Designing a minibinder against the flagellar protein FliT

The surface this binder covers on FliT, a flagellar protein from Burkholderiales, is long and mostly helical. Leucines, methionines and aromatic rings offer greasy patches, while lysines, arginines and acidic side chains lie among them. The binder has 88 residues and lays two helices along this surface.

Target sequence: MNANEVLAMYENLAGLTRQMSEAAKAGDWNEFANLNVEAKVEARSAAAGMPALEGAQRLRKIDLLKQLMANDRAIRDVTEPFDGQLDRALQAH

Starting binder: MKKKKEKKKKKSSKEERLLLALVDENIKIYREMVSLLEKIAEIISGSDPDDPDDEKVEKELDKALLRWIKLLEKNSKAFEKIIKLLKS

Nothing here is measured in a lab: the structures and the effect of every edit are computed predictions.

At the start, the binder's first helix sets L37 against target L68, M69 and D72. Its second helix places W68 against target L13, T17 and L68, with a hydrogen bond to target D72. Each round applies script-chosen edits to the current lead, the best binder so far.

Round 1. N26S + L65R + E73M is predicted to impair binding. In the starting design, binder L65 rests on target Y10 and M50, binder E73 lies against target K40, and binder N26 has no lasting partner. The variant cannot be placed reliably, so its contacts are unknown. Putting a charged arginine on a greasy patch is a plausible cause, though the other edits may contribute.

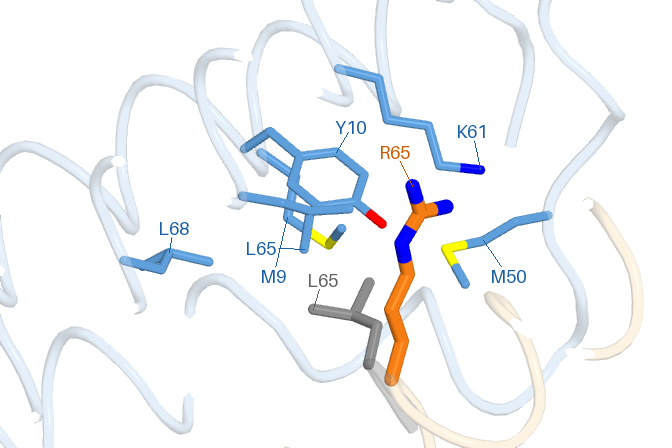
Binder edit L65R, overlaid on the earlier pose near target Y10 and M50, with the old side chain gray, the new one orange and target residues blue. Dashes in these pictures mark polar contacts in a single prediction; only those that persist from model to model count as bonds in the text.

Round 2. K3P + L37F improves predicted binding greatly, and both edits enter the current lead. Binder position 3 has no steady contact before or after. Binder F37 keeps leucine's contacts with target M69 and D72 but leaves target L68. The whole binder shifts, bringing its E16 and L20 onto target L90. The broader ring may sit well against a flexible methionine, but it is not tested apart from the proline.

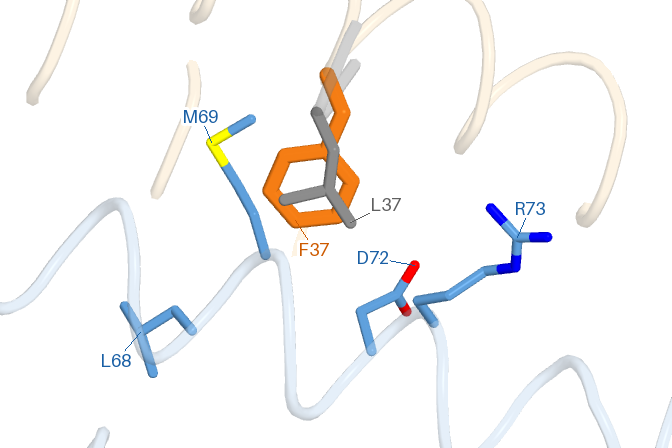
Binder edit L37F beside target L68, M69, D72 and R73.

Round 3. With L20F + L66Y, predicted binding is strongly impaired. Binder F20 meets target L90 just as the leucine does, while binder position 66 moves from target A46 to A47. Binder E16 also loses target L90. The rings may be too bulky here, but such modest contact changes hardly explain so large a drop.

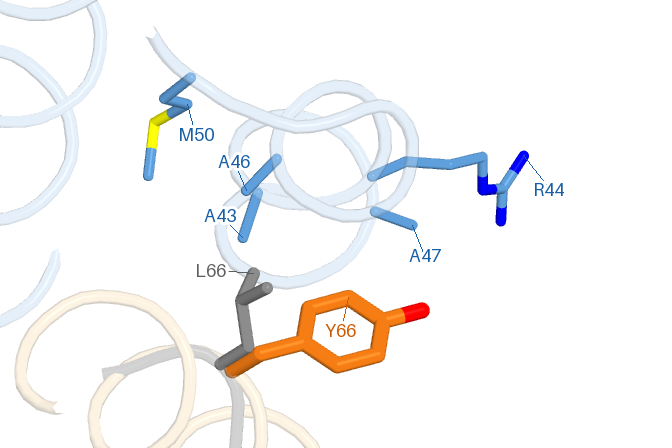
Binder edit L66Y near target A43, A46, A47 and M50.

Round 4. V23A + V34L + E58A is predicted to impair binding severely, and no dependable arrangement emerges. In the current lead, binder V23 lies against target D83, L86 and D87, binder V34 grazes target R76, and binder E58 forms salt bridges with target R58 and K61. Alanine offers less packing surface and no charge, so the two truncations probably remove support at widely separated sites.

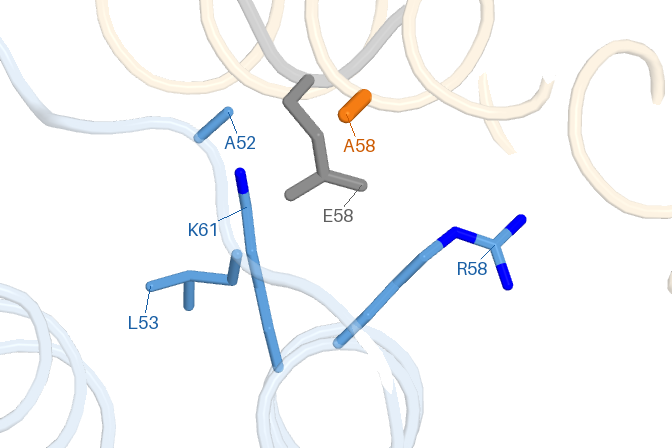
Binder edit E58A with target A52, R58 and K61.

Round 5. The pair N26H + S76A impairs predicted binding. Binder H26 preserves the asparagine's hydrogen bond to target D83, while binder A76 keeps target F32 but loses target N36. Elsewhere, binder V23 and I27 leave target D87, and binder Y30 loses its hydrogen bond to the backbone of target T79. These scattered losses may add up.

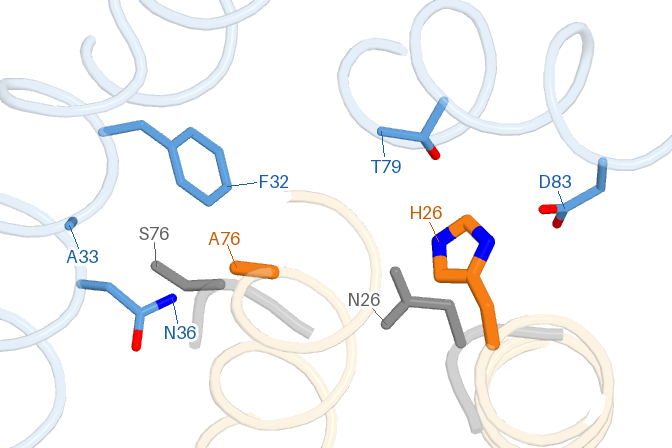
Binder edits S76A and N26H with target F32, N36 and D83.

Round 6. Y30H + V34N leaves predicted binding about the same, so the current lead stays. Binder Y30 hydrogen-bonds to target T79 and D83, whereas the histidine bonds to target R76. At binder position 34, a light touch on target R76 gives way to a hydrogen bond with target E80. One set of polar contacts seems to substitute for another.

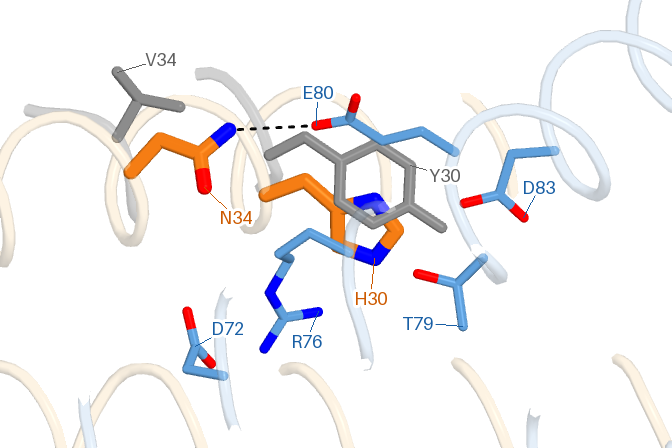
Binder edits Y30H and V34N among target R76, T79, E80 and D83.

Round 7. For D62N + L72H, the prediction is greatly impaired binding, with no trustworthy placement. In the current lead, binder D62 hydrogen-bonds to target Y10 and pairs with target K61, while binder L72 sits on target M20. Asparagine cannot keep the salt bridge, and histidine brings polar atoms to an oily contact. Either could be costly.

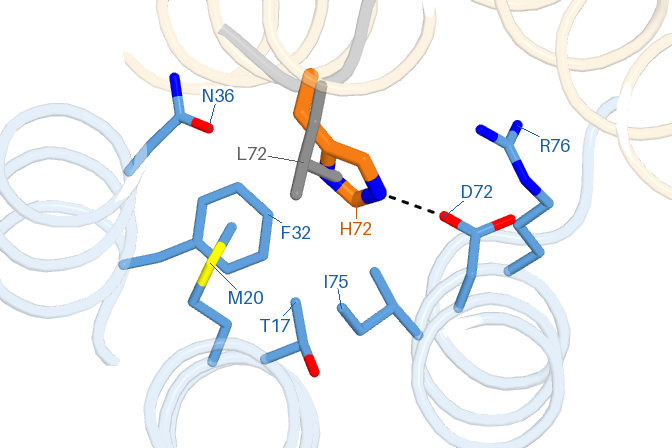
Binder edit L72H near target T17, M20, F32 and I75.

Round 8. F37Y + D54L sharply impairs modelled binding and leaves the binder's position uncertain. Tyrosine adds a hydroxyl to the ring that lies on target M69 and D72, and burying such a group without a good partner is expensive. Leucine also removes the charge that links binder D54 to target R58, so the blame cannot be assigned.

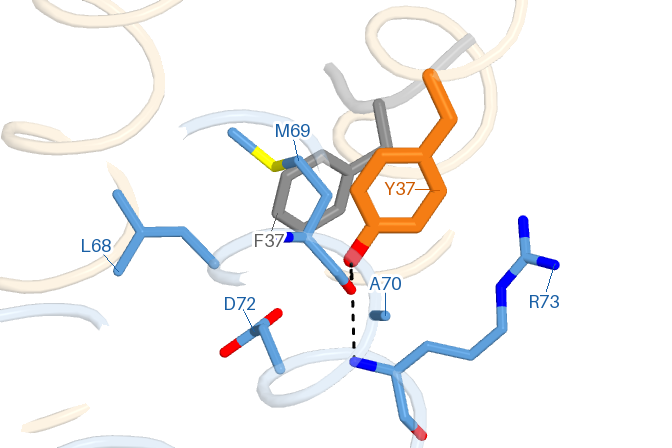
Binder edit F37Y beside target M69, A70, D72 and R73.

Round 9. M33Q + I40V + L66F is expected to impair binding heavily. Beforehand, binder M33 lies along target R76, binder I40 just brushes target M69, and binder L66 meets target A46. The new contacts cannot be read with confidence. As in round 3, an aromatic ring at binder position 66 accompanies a large loss, which suggests crowding without proving it.

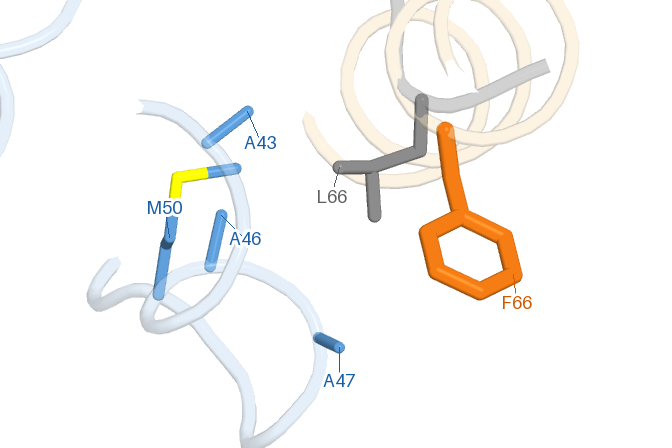
Binder edit L66F near target A43, A46, A47 and M50.

Round 10. F37Y + D62E + L66R greatly impairs predicted binding, with no settled complex to inspect. The hydroxyl returns at the contact with target M69, a longer acid replaces the one bridging target Y10 and K61, and a charge replaces the leucine on target A46. Both variants with binder Y37 fare badly, though neither tests it alone.

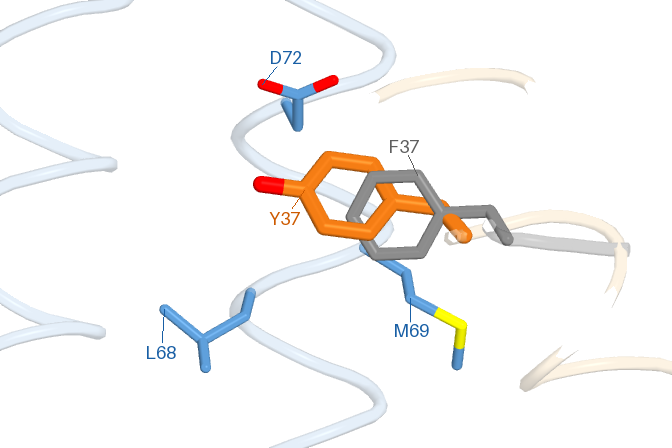
Binder edit F37Y with target L68, M69 and D72.

Round 11. L19F + V34D is predicted to impair binding. Binder D34 turns a glancing contact with target R76 into a salt bridge, but binder F19 loses the leucine's faint hold on target L86 and L90. Binder E16 and V23 also part from target L90 and D87, respectively. A new charge pair apparently does not offset the losses along the same helix.

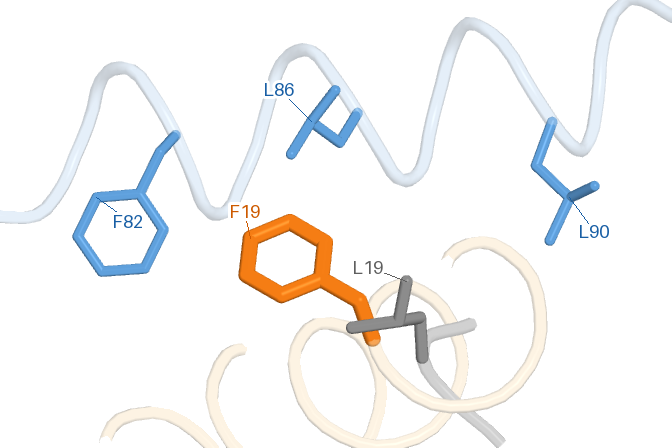
Binder edit L19F near target F82, L86 and L90.

Round 12. After L66F + L72Y + S76N, predicted binding is badly impaired and the binder finds no convincing position. In the current lead, these positions meet target A46, target M20, and target F32 and N36, respectively. All three side chains grow, so the second helix may no longer fit closely.

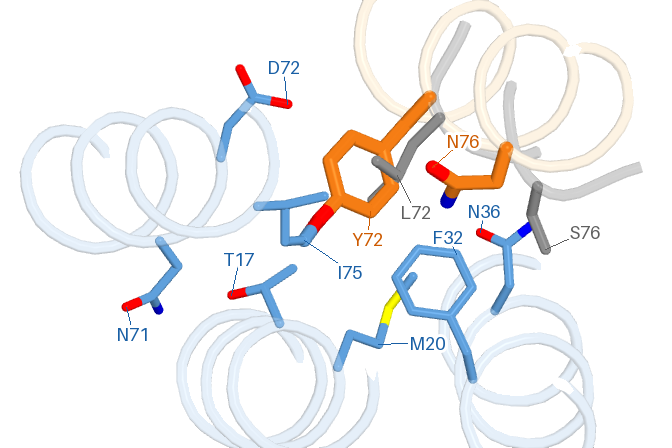
Binder edits L72Y and S76N among target M20, F32, N36 and I75.

Round 13. I44D + D62Y + S76I impairs computed binding by a wide margin, leaving the new contacts unresolved. Binder I44 normally rests on target I62, a hydrophobic partner poorly suited to aspartate. Tyrosine gives up the salt bridge to target K61, and isoleucine puts a branched side chain where serine meets target F32 and N36. Any of these might matter.

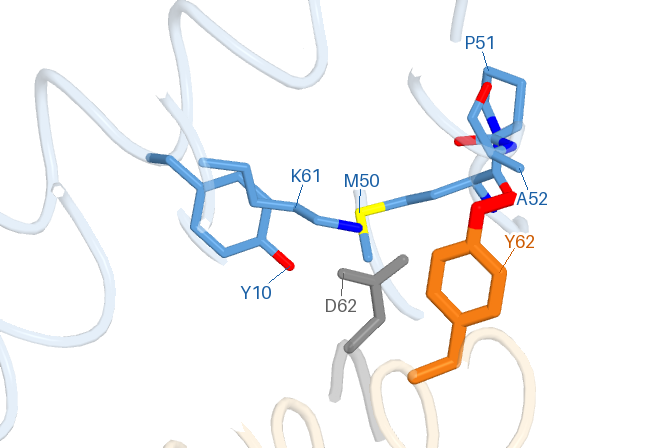
Binder edit D62Y near target Y10, M50 and K61.

Round 14. K7I + E16K is predicted to improve binding, and both edits join the current lead. Binder K7, in a loop, has no stable partner, but the isoleucine reaches target L86, A89 and L90. Binder position 16 touches target L90 with either charge, and binder P3 now meets target F82 and L86. Covering this greasy stretch is a likely benefit, although the charge reversal may also help.

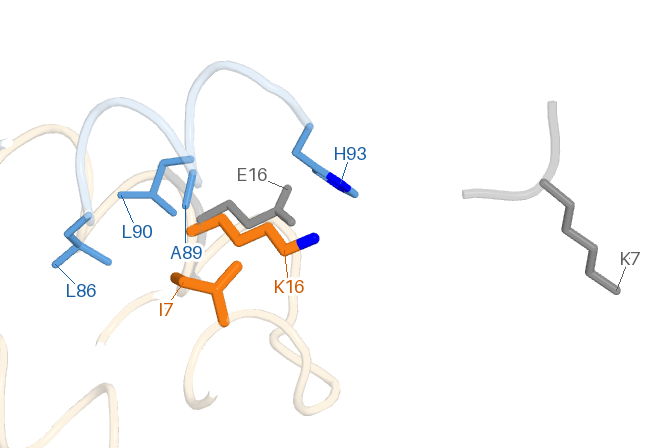
Binder edits E16K and K7I with target L86, A89, L90 and H93.

Round 15. With L65F + I83L, binding is predicted to be impaired. Binder F65 adds target M9 and M50 to the leucine's partners, target Y10 and L13. However, binder I83 packs against target W29 and F82, whereas its replacement only skims target W29, N30 and A33. The binder shifts, and its P3 and I7 leave target L86. Extra contacts at one position need not help the whole interface.

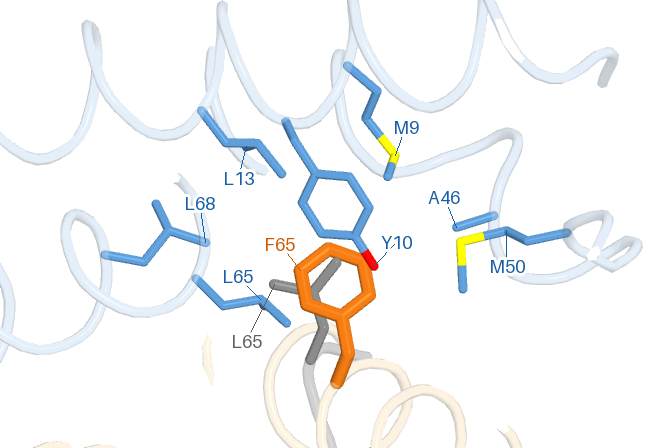
Binder edit L65F among target M9, Y10, L13 and M50.

Round 16. D62M + N75W + S76Q improves predicted binding and becomes the current lead. Binder M62 trades polar bonds to target Y10 and K61 for packing against target M9, Y10, A43 and M50. Binder W75 replaces a hydrogen bond to target R76 with contacts on target W29, F32, I75 and T79. Binder Q76 leaves target N36 for target W29 and F32, bonding to the tryptophan's backbone. The binder shifts, and its P3 and I7 lose target L86 here too, so those contacts appear dispensable. Broader hydrophobic packing plausibly outweighs the losses, but no single edit can take the credit.

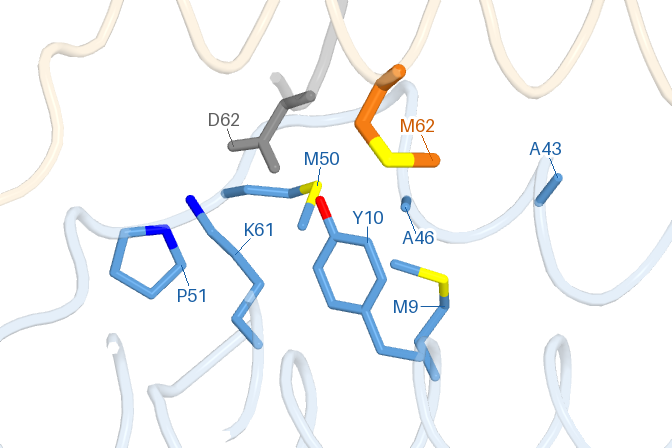
Binder edit D62M among target M9, Y10, A43 and M50.

The best design overall is the one from round 16. It carries K3P + K7I + E16K + L37F + D62M + N75W + S76Q, and its predicted binding is greatly improved over the start.

Final binder: MKPKKEIKKKKSSKEKRLLLALVDENIKIYREMVSLFEKIAEIISGSDPDDPDDEKVEKELMKALLRWIKLLEKWQKAFEKIIKLLKS

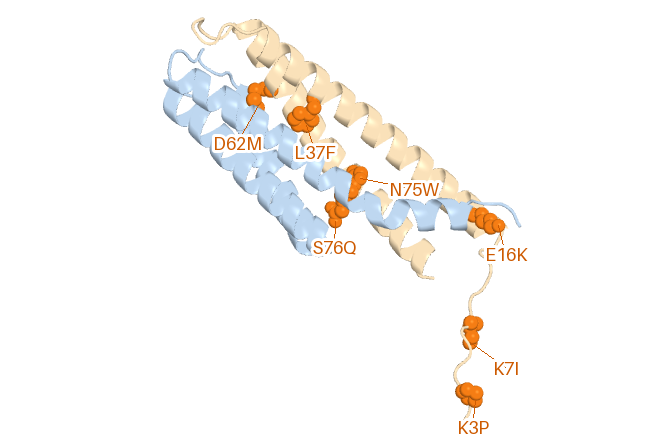
The whole final complex, with the target pale blue, the binder pale orange and side chains that differ from the start as orange spheres.

Against this target, the predictions favor hydrophobic packing along both binder helices. On the first, that means phenylalanine at 37 against target M69, isoleucine at 44 against target I62, and aliphatic residues at 19, 20 and 23 over target L86 and L90. On the second, it means methionine at 62 near target Y10, leucines at 65, 66 and 72, and tryptophan at 68. Binder W75, F79 and I83 together cover the aromatic patch of target W29, F32 and F82. Binder W68 and F79 are never edited, so their importance is inferred from contacts alone.

The predictions also favor polar partners around that packing: binder acids D53 and E58 by target R58 and K61, binder E73 by target K40, and hydrogen-bonding side chains at binder positions 30 and 76. They disfavor designs with charges at binder positions 44, 65 or 66, rings in place of the second helix's contacting leucines, or tyrosine at 37. Because every edit comes with others, these are patterns across combinations. They suggest that added bulk pays off only where the target offers both room and a matching surface.